Biochemist: The target is streptogramin A acetyltransferase from Gammaproteobacteria, or possibly one domain of it: MFKKVIKYFHLKIKYNNKKLTLKTLDIPLHSKIGYMNTIEAGVYIDGDFSIGDFSYINRNTILSNVEIGKFTSISSNCSLGGFEHPIGFFTTHPILFNSHYGAKRVLKILSKKTIIGNDVWIGHGAIVKQGITISDGAVVAAGSVVTKDIPSYEIWGGVPAKKIKDRNITNFPYDNIKWWDLKLERIQEWSEY

The starting minibinder is: MDLEDLTPEQLRELRPLMRRFYDASSDEIEENGLDNLSPETQAKLDKVDADFEEFMKEVEKSQ

This is the structural model for those sequences.
Amino acid sequence: MFKKVIKYFHLKIKYNNKKLTLKTLDIPLHSKIGYMNTIEAGVYIDGDFSIGDFSYINRNTILSNVEIGKFTSISSNCSLGGFEHPIGFFTTHPILFNSHYGAKRVLKILSKKTIIGNDVWIGHGAIVKQGITISDGAVVAAGSVVTKDIPSYEIWGGVPAKKIKDRNITNFPYDNIKWWDLKLERIQEWSEY
Amino acid sequence: MDLEDLTPEQLRELRPLMRRFYDASSDEIEENGLDNLSPETQAKLDKVDADFEEFMKEVEKSQ
């Protein structure tokens, strides 16, 4: 039986009760995917992967070793957590660390986890360096290159990305509550605002 | 014929085979990946694979 067929069957059954919309097989088998997620066509995910409830990853976005929270919107054509070549040796080429080129001394290169919080919006075409934390409620403007951690509820943009402003958060009855942990029916009561 | 060519009804008919496949292999796949299945698990999967191939032959006849 072909490995693609095996992977398809495994993922379909594993996530049957999660209402997952999965339009690619290029995800890790050991992924941890929450309820009501959408992973669009052309998305490629490697390394460790987890995503919380009600998030989505739009078309052609590439993720490597990424953890994503709840209600997070990852736009199309983003690159999060990508592998970085070492720059301190005589070459940056993988001839030093990849068996494809016959490397006899495999250089161990640690991939740092990238953490995307809850209620984050990452705009179209953004690039997030490996090992970055983008905290709850943050916004990354389209086309930005994020090289530093982003604090909660800040809007960042540019190349390299810098703070533009704070989000203007409307005061809801449940101030100081992580609303993304509420039951869906409670969250939906606010959809009329 | 690829799985993506199946009708919604054919995909529903395939689900019991998907379940049998998952039940036979999921623990080992989660622990060790696709390439490290035990001989016992491989034997179970060979039987499910035979049923899957028969299903796909029937699908091709109905086209």

Structural biologist: All the structures and binding effects here are computed, not measured.

Biochemist: Does R15K raise, lower or preserve predicted binding?

Structural biologist: It lowers it. R15, in the binder's first helix, hydrogen-bonds to target N16. Lysine keeps the charge but lacks arginine's broad guanidinium group. The variant has no reliable placement on the target, so the cause is unclear. The starting design remains the baseline.

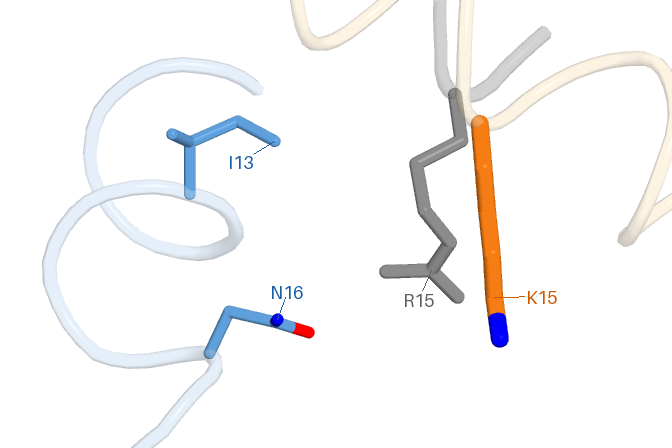
R15K beside target I13 and N16, with the old side chain gray, the new one orange and target residues blue. These views use one predicted model apiece and draw its polar contacts as dashes; some don't hold up in repeat predictions, and the text doesn't count them.

Biochemist: What's the verdict on R15Q?

Structural biologist: Neutral, with predicted binding about the same, so the baseline stays. Glutamine only grazes target I13 and N16. Apparently neither the positive charge nor the hydrogen bond is essential, which leaves lysine's poor showing unexplained.

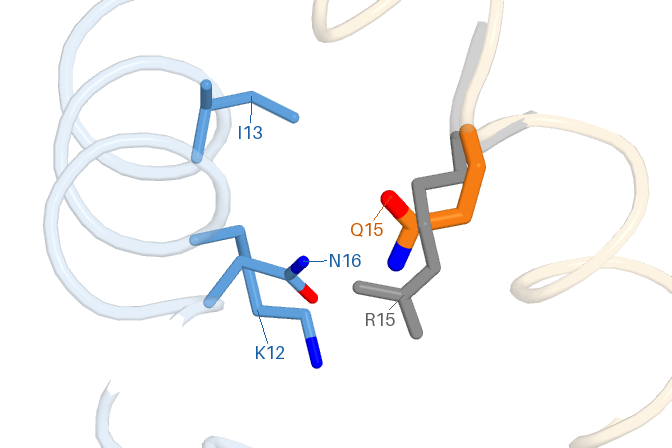
R15Q near target K12, I13 and N16, with the old binder laid onto the new pose.

Biochemist: Is Y22R an improvement or a regression?

Structural biologist: A large predicted regression, and it is dropped. Y22, also in the first helix, rests against H10, I13 and K14 of the target's helix. With arginine, the binder's position becomes uncertain. Replacing a flat ring with a flexible, charged side chain probably spoils that fit.

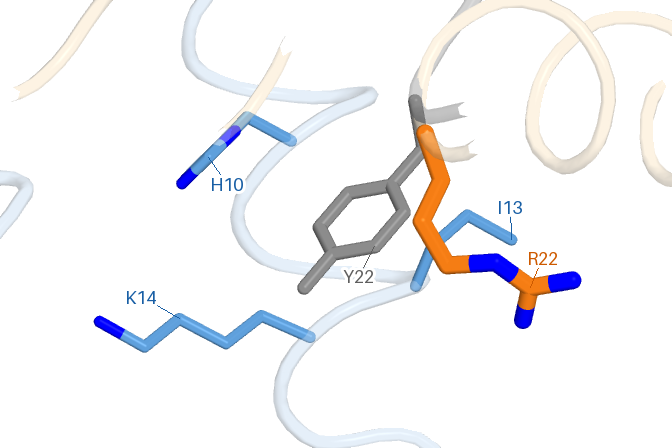
Y22R near target H10, I13 and K14, with the variant laid onto the earlier pose.

Biochemist: How does predicted affinity change with L3T?

Structural biologist: It falls, so leucine stays. L3, in the binder's N-terminal loop, makes hydrophobic contact with target V5 and Y8. The variant gives no trustworthy pose, but threonine is shorter and more polar, and plausibly covers that patch less well.

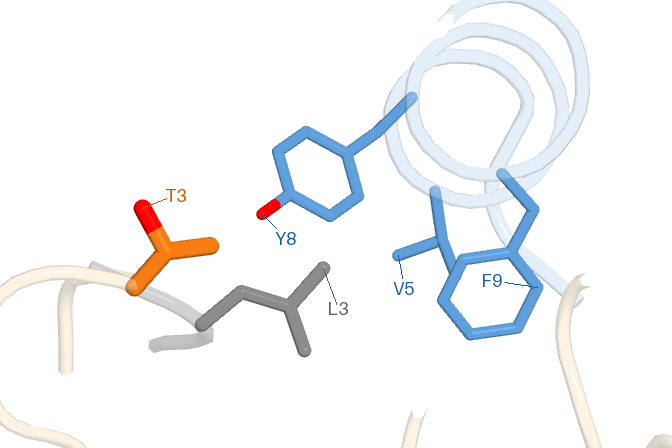
L3T near target V5, Y8 and F9, with the variant laid onto the earlier pose.

Biochemist: In a word or two, what is Y22F's predicted effect on binding?

Structural biologist: Strongly negative. Phenylalanine keeps the ring that lies against target H10, I13 and K14, yet the complex can no longer be modelled with confidence. That suggests the hydroxyl matters, although no hydrogen bond to the target explains why. Tyrosine stays.

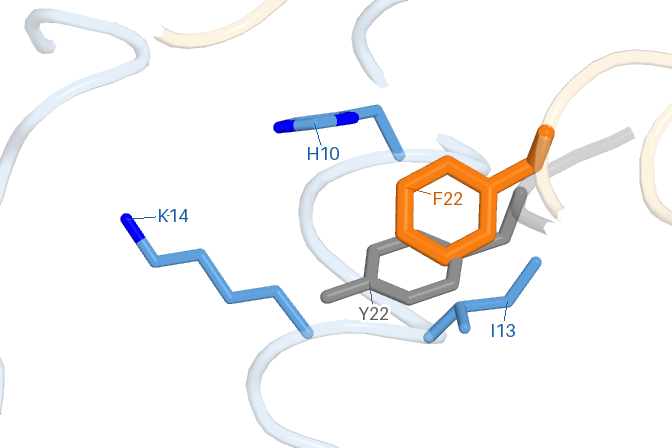
Y22F beside target H10, I13 and K14.

Biochemist: Is the E30D variant an improvement over the baseline?

Structural biologist: Yes, a predicted improvement, and it becomes the baseline. E30, in the first helix, hydrogen-bonds to target H10 and forms a salt bridge with K14. The shorter aspartate keeps both, while giving up the packing against H10.

Elsewhere, binder L11 and R15 gain contact with target F9. Binder M18 trades target Y8 and K12 for I6, and R15 loses its bond to N16. The benefit may come from this resettling rather than from aspartate's own contacts.

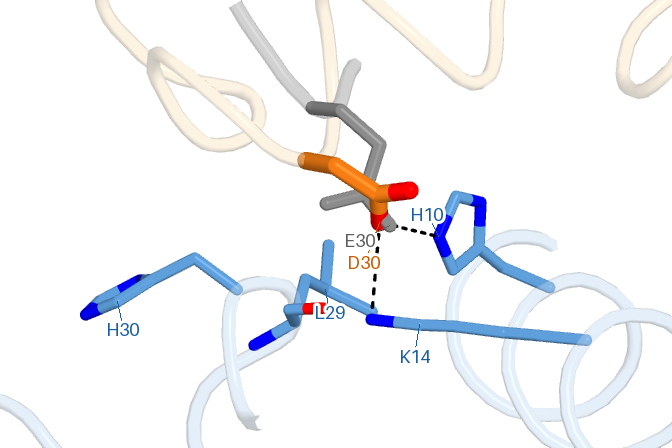
E30D with target H10, K14, L29 and H30.

Biochemist: Does D30M raise, lower or preserve predicted binding?

Structural biologist: It lowers it sharply, and the baseline is unchanged. Methionine has no carboxylate to pair with target H10 and K14. The binder adopts a different pose, in which M30 merely brushes target K4. An acid here probably helps hold the binder in register.

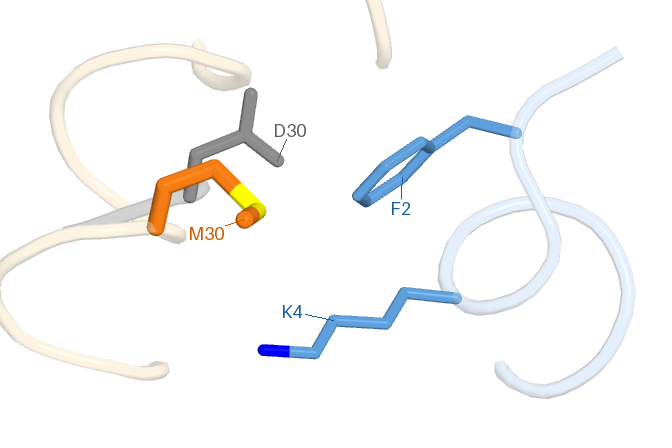
D30M near target F2 and K4, with the old binder laid onto the new pose.

Biochemist: What's the verdict on D2A?

Structural biologist: Very unfavourable, with much weaker predicted binding, so aspartate stays. D2, in the N-terminal loop, only skims target M1, and alanine has no consistent partner. The pose shifts: binder L11 and R15 leave target F9, M18 returns from I6 to Y8 and K12, and binder E4 gains a salt bridge with target K4. D2 may help shape the loop, since its own contact seems too slight to explain the loss.

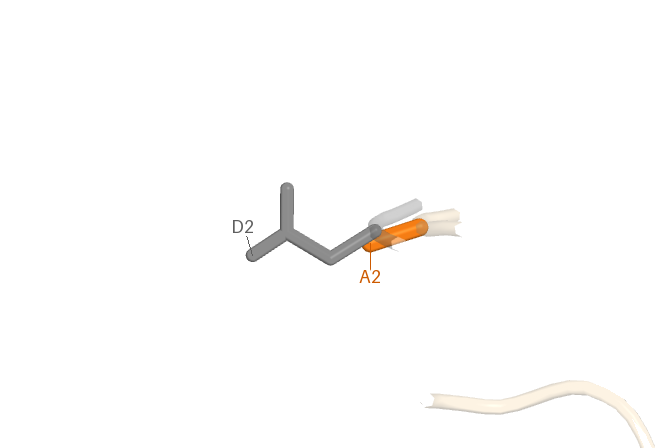
D2A, with the old binder laid onto the new pose and no target residue close enough to draw.

Biochemist: For binding, is D49K an improvement or a regression?

Structural biologist: A predicted improvement, and it is carried forward with D30. Position 49, in the binder's second helix, touches target F2 both before and after, while binder M56 gains contact with target M1. Lysine's long hydrocarbon stem may suit the aromatic ring better than a short acid does. It makes no salt bridge with the target.

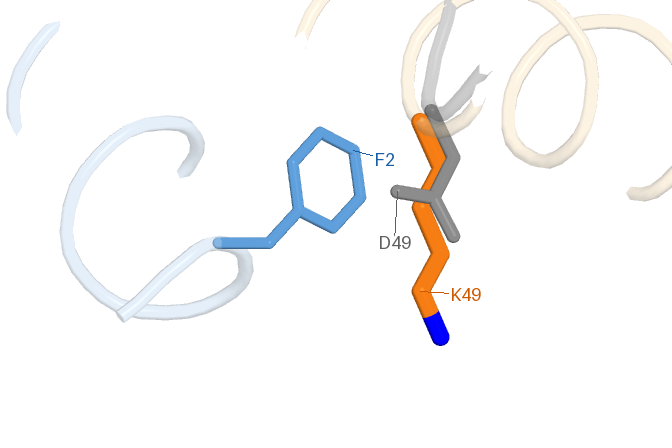
D49K beside target F2.

Biochemist: What happens to predicted affinity with E4D?

Structural biologist: It holds steady, and E4 is retained. Neither acid at this loop position keeps a lasting contact with the target, so shortening the side chain probably has little to disturb.

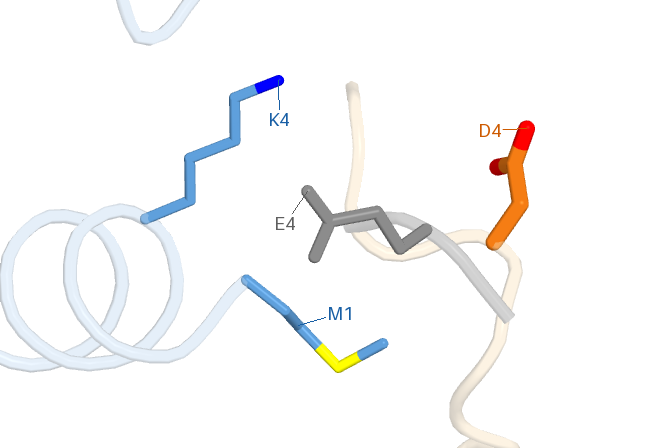
E4D near target M1 and K4.

Biochemist: What is the predicted effect of D30E, which restores the original residue?

Structural biologist: Positive. This is the new baseline, with K49 retained. Both acids hydrogen-bond to target H10, and both lie against K14 and form a salt bridge with it. The longer glutamate also nestles against target H10, L29 and H30, which may explain the gain. Aspartate is favoured alongside D49 and glutamate alongside K49, so the preferred length seems to depend on the rest of the binder.

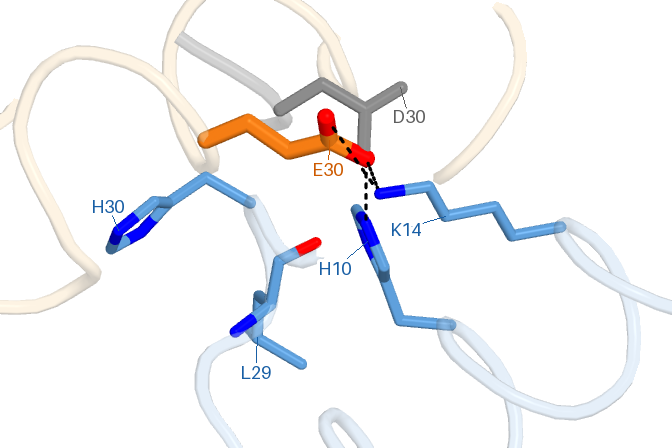
D30E with target H10, K14, L29 and H30.

Biochemist: Is the F52W variant an improvement over the baseline?

Structural biologist: No, it's predicted to be a big step backward, so phenylalanine stays. In the second helix, either ring meets target M1, F2 and V5. Binder L34 gains contact with target K3, while binder R15 loses F9. The bulkier indole may disturb how the helices sit, though these small contact changes hardly account for so large a drop.

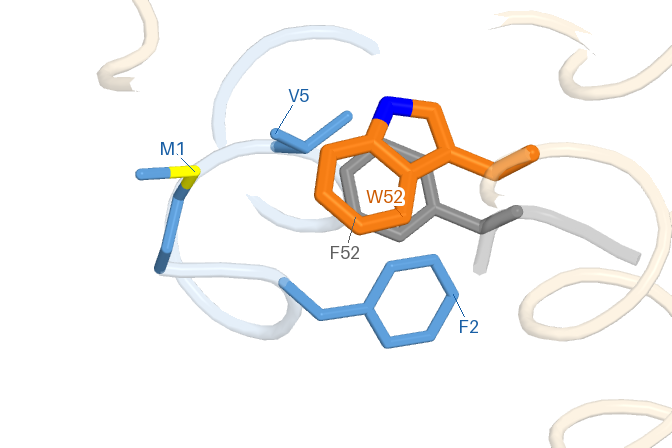
F52W against target M1, F2 and V5.

Biochemist: Does K49E raise, lower or preserve predicted binding?

Structural biologist: It lowers it substantially, so lysine stays. Glutamate still touches target F2, and the contact with target L29 passes from binder E30 to binder I29, which explains little. Both acids fare worse than lysine here, so charge may matter as well as length. The target's helix is itself rich in lysine, so one possibility is that K49 offsets the binder's own nearby acids.

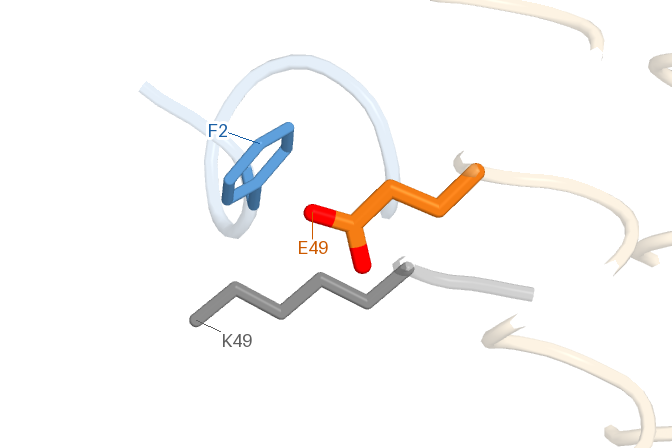
K49E beside target F2.

Biochemist: What's the verdict on V48L?

Structural biologist: Unfavourable, with weaker predicted binding, and it is not kept. V48, in the second helix, sits against target F2, whereas leucine makes no stable contact with the target. Both are hydrophobic, so the difference is probably one of shape.

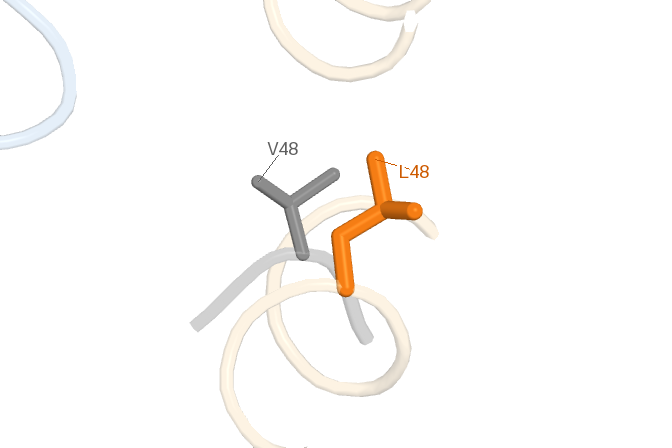
V48L, with the old binder laid onto the new pose and no target residue close enough to draw.

Biochemist: Is L3M an improvement or a regression?

Structural biologist: Neither; it's predicted to perform on par, and L3 stays. Methionine preserves the contacts with target V5 and Y8 and also reaches K4, to no evident benefit. Taken with the threonine result, this suggests that the position needs a reasonably long hydrophobic side chain.

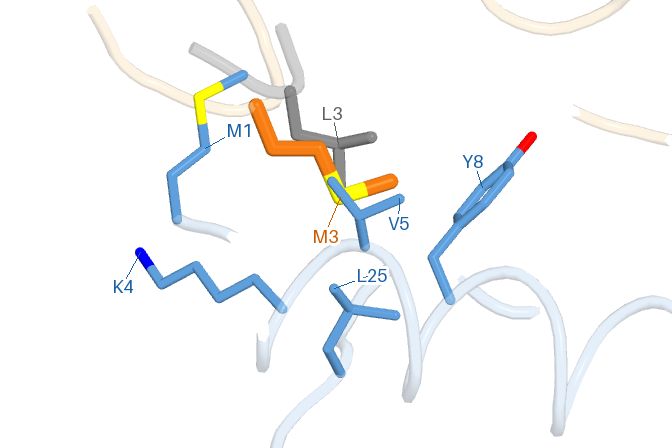
L3M near target M1, K4, V5, Y8 and L25.

Biochemist: How does predicted affinity change with Y22R on the current baseline?

Structural biologist: It falls steeply, and tyrosine is kept. Y22 still lies across target H10, I13 and K14, and the arginine variant again has no dependable pose. Having K49 does not appear to relax the need for tyrosine.

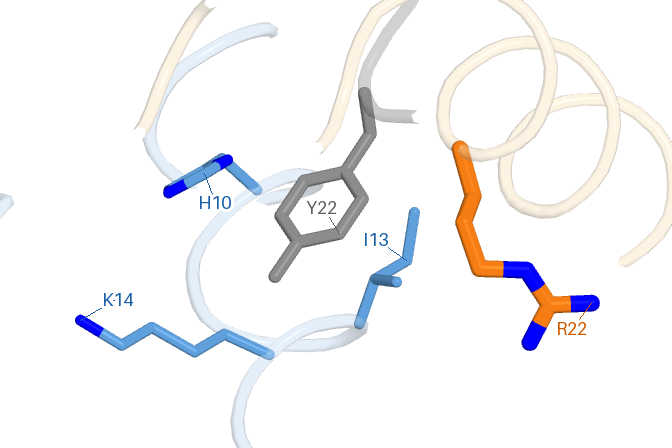
Y22R beside target H10, I13 and K14.

Biochemist: Which design comes out best overall?

Structural biologist: The baseline with E30 restored, which differs from the start only by D49K. It is predicted to bind far better, with a confidently modelled interface. Its sequence is: MDLEDLTPEQLRELRPLMRRFYDASSDEIEENGLDNLSPETQAKLDKVKADFEEFMKEVEKSQ

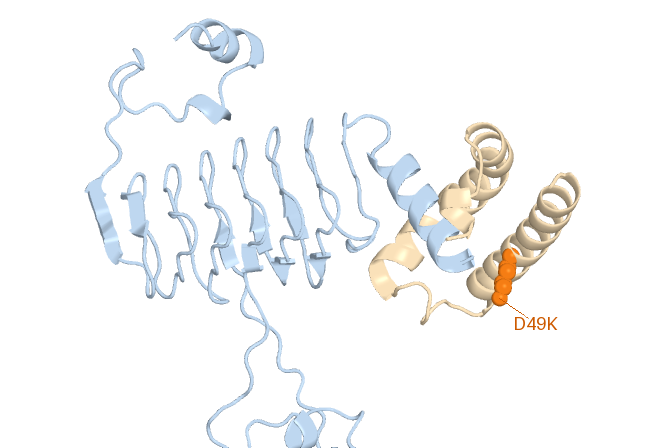
The final complex, with the target pale blue, the binder pale orange and the changed side chain, K49, as orange spheres.

Biochemist: So what does this target want from a binder?

Structural biologist: The predictions favour hydrophobic cover along its N-terminal helix, with acids at the edges. Binder L11, L14, R15 and M18 gather around target F9, while M18, F21, L34 and L45 cover target I6, and binder D35 pairs with target K3. Of these, only position 15 is varied, and it tolerates glutamine but not lysine.

The clearest preferences are tyrosine at binder position 22, against target H10, I13 and K14, and an acid at 30 to engage H10 and K14, preferably glutamate when 49 is lysine. Around target F2, the models favour valine at 48, lysine at 49 and phenylalanine at 52. Position 3 suits leucine or methionine against target V5 and Y8, and position 4 takes either acid.

The predictions argue against arginine or phenylalanine at 22, methionine at 30, acids at 49, bulkier residues at 48 or 52, and threonine at 3. They also favour keeping D2, even though it has almost no contact with the target.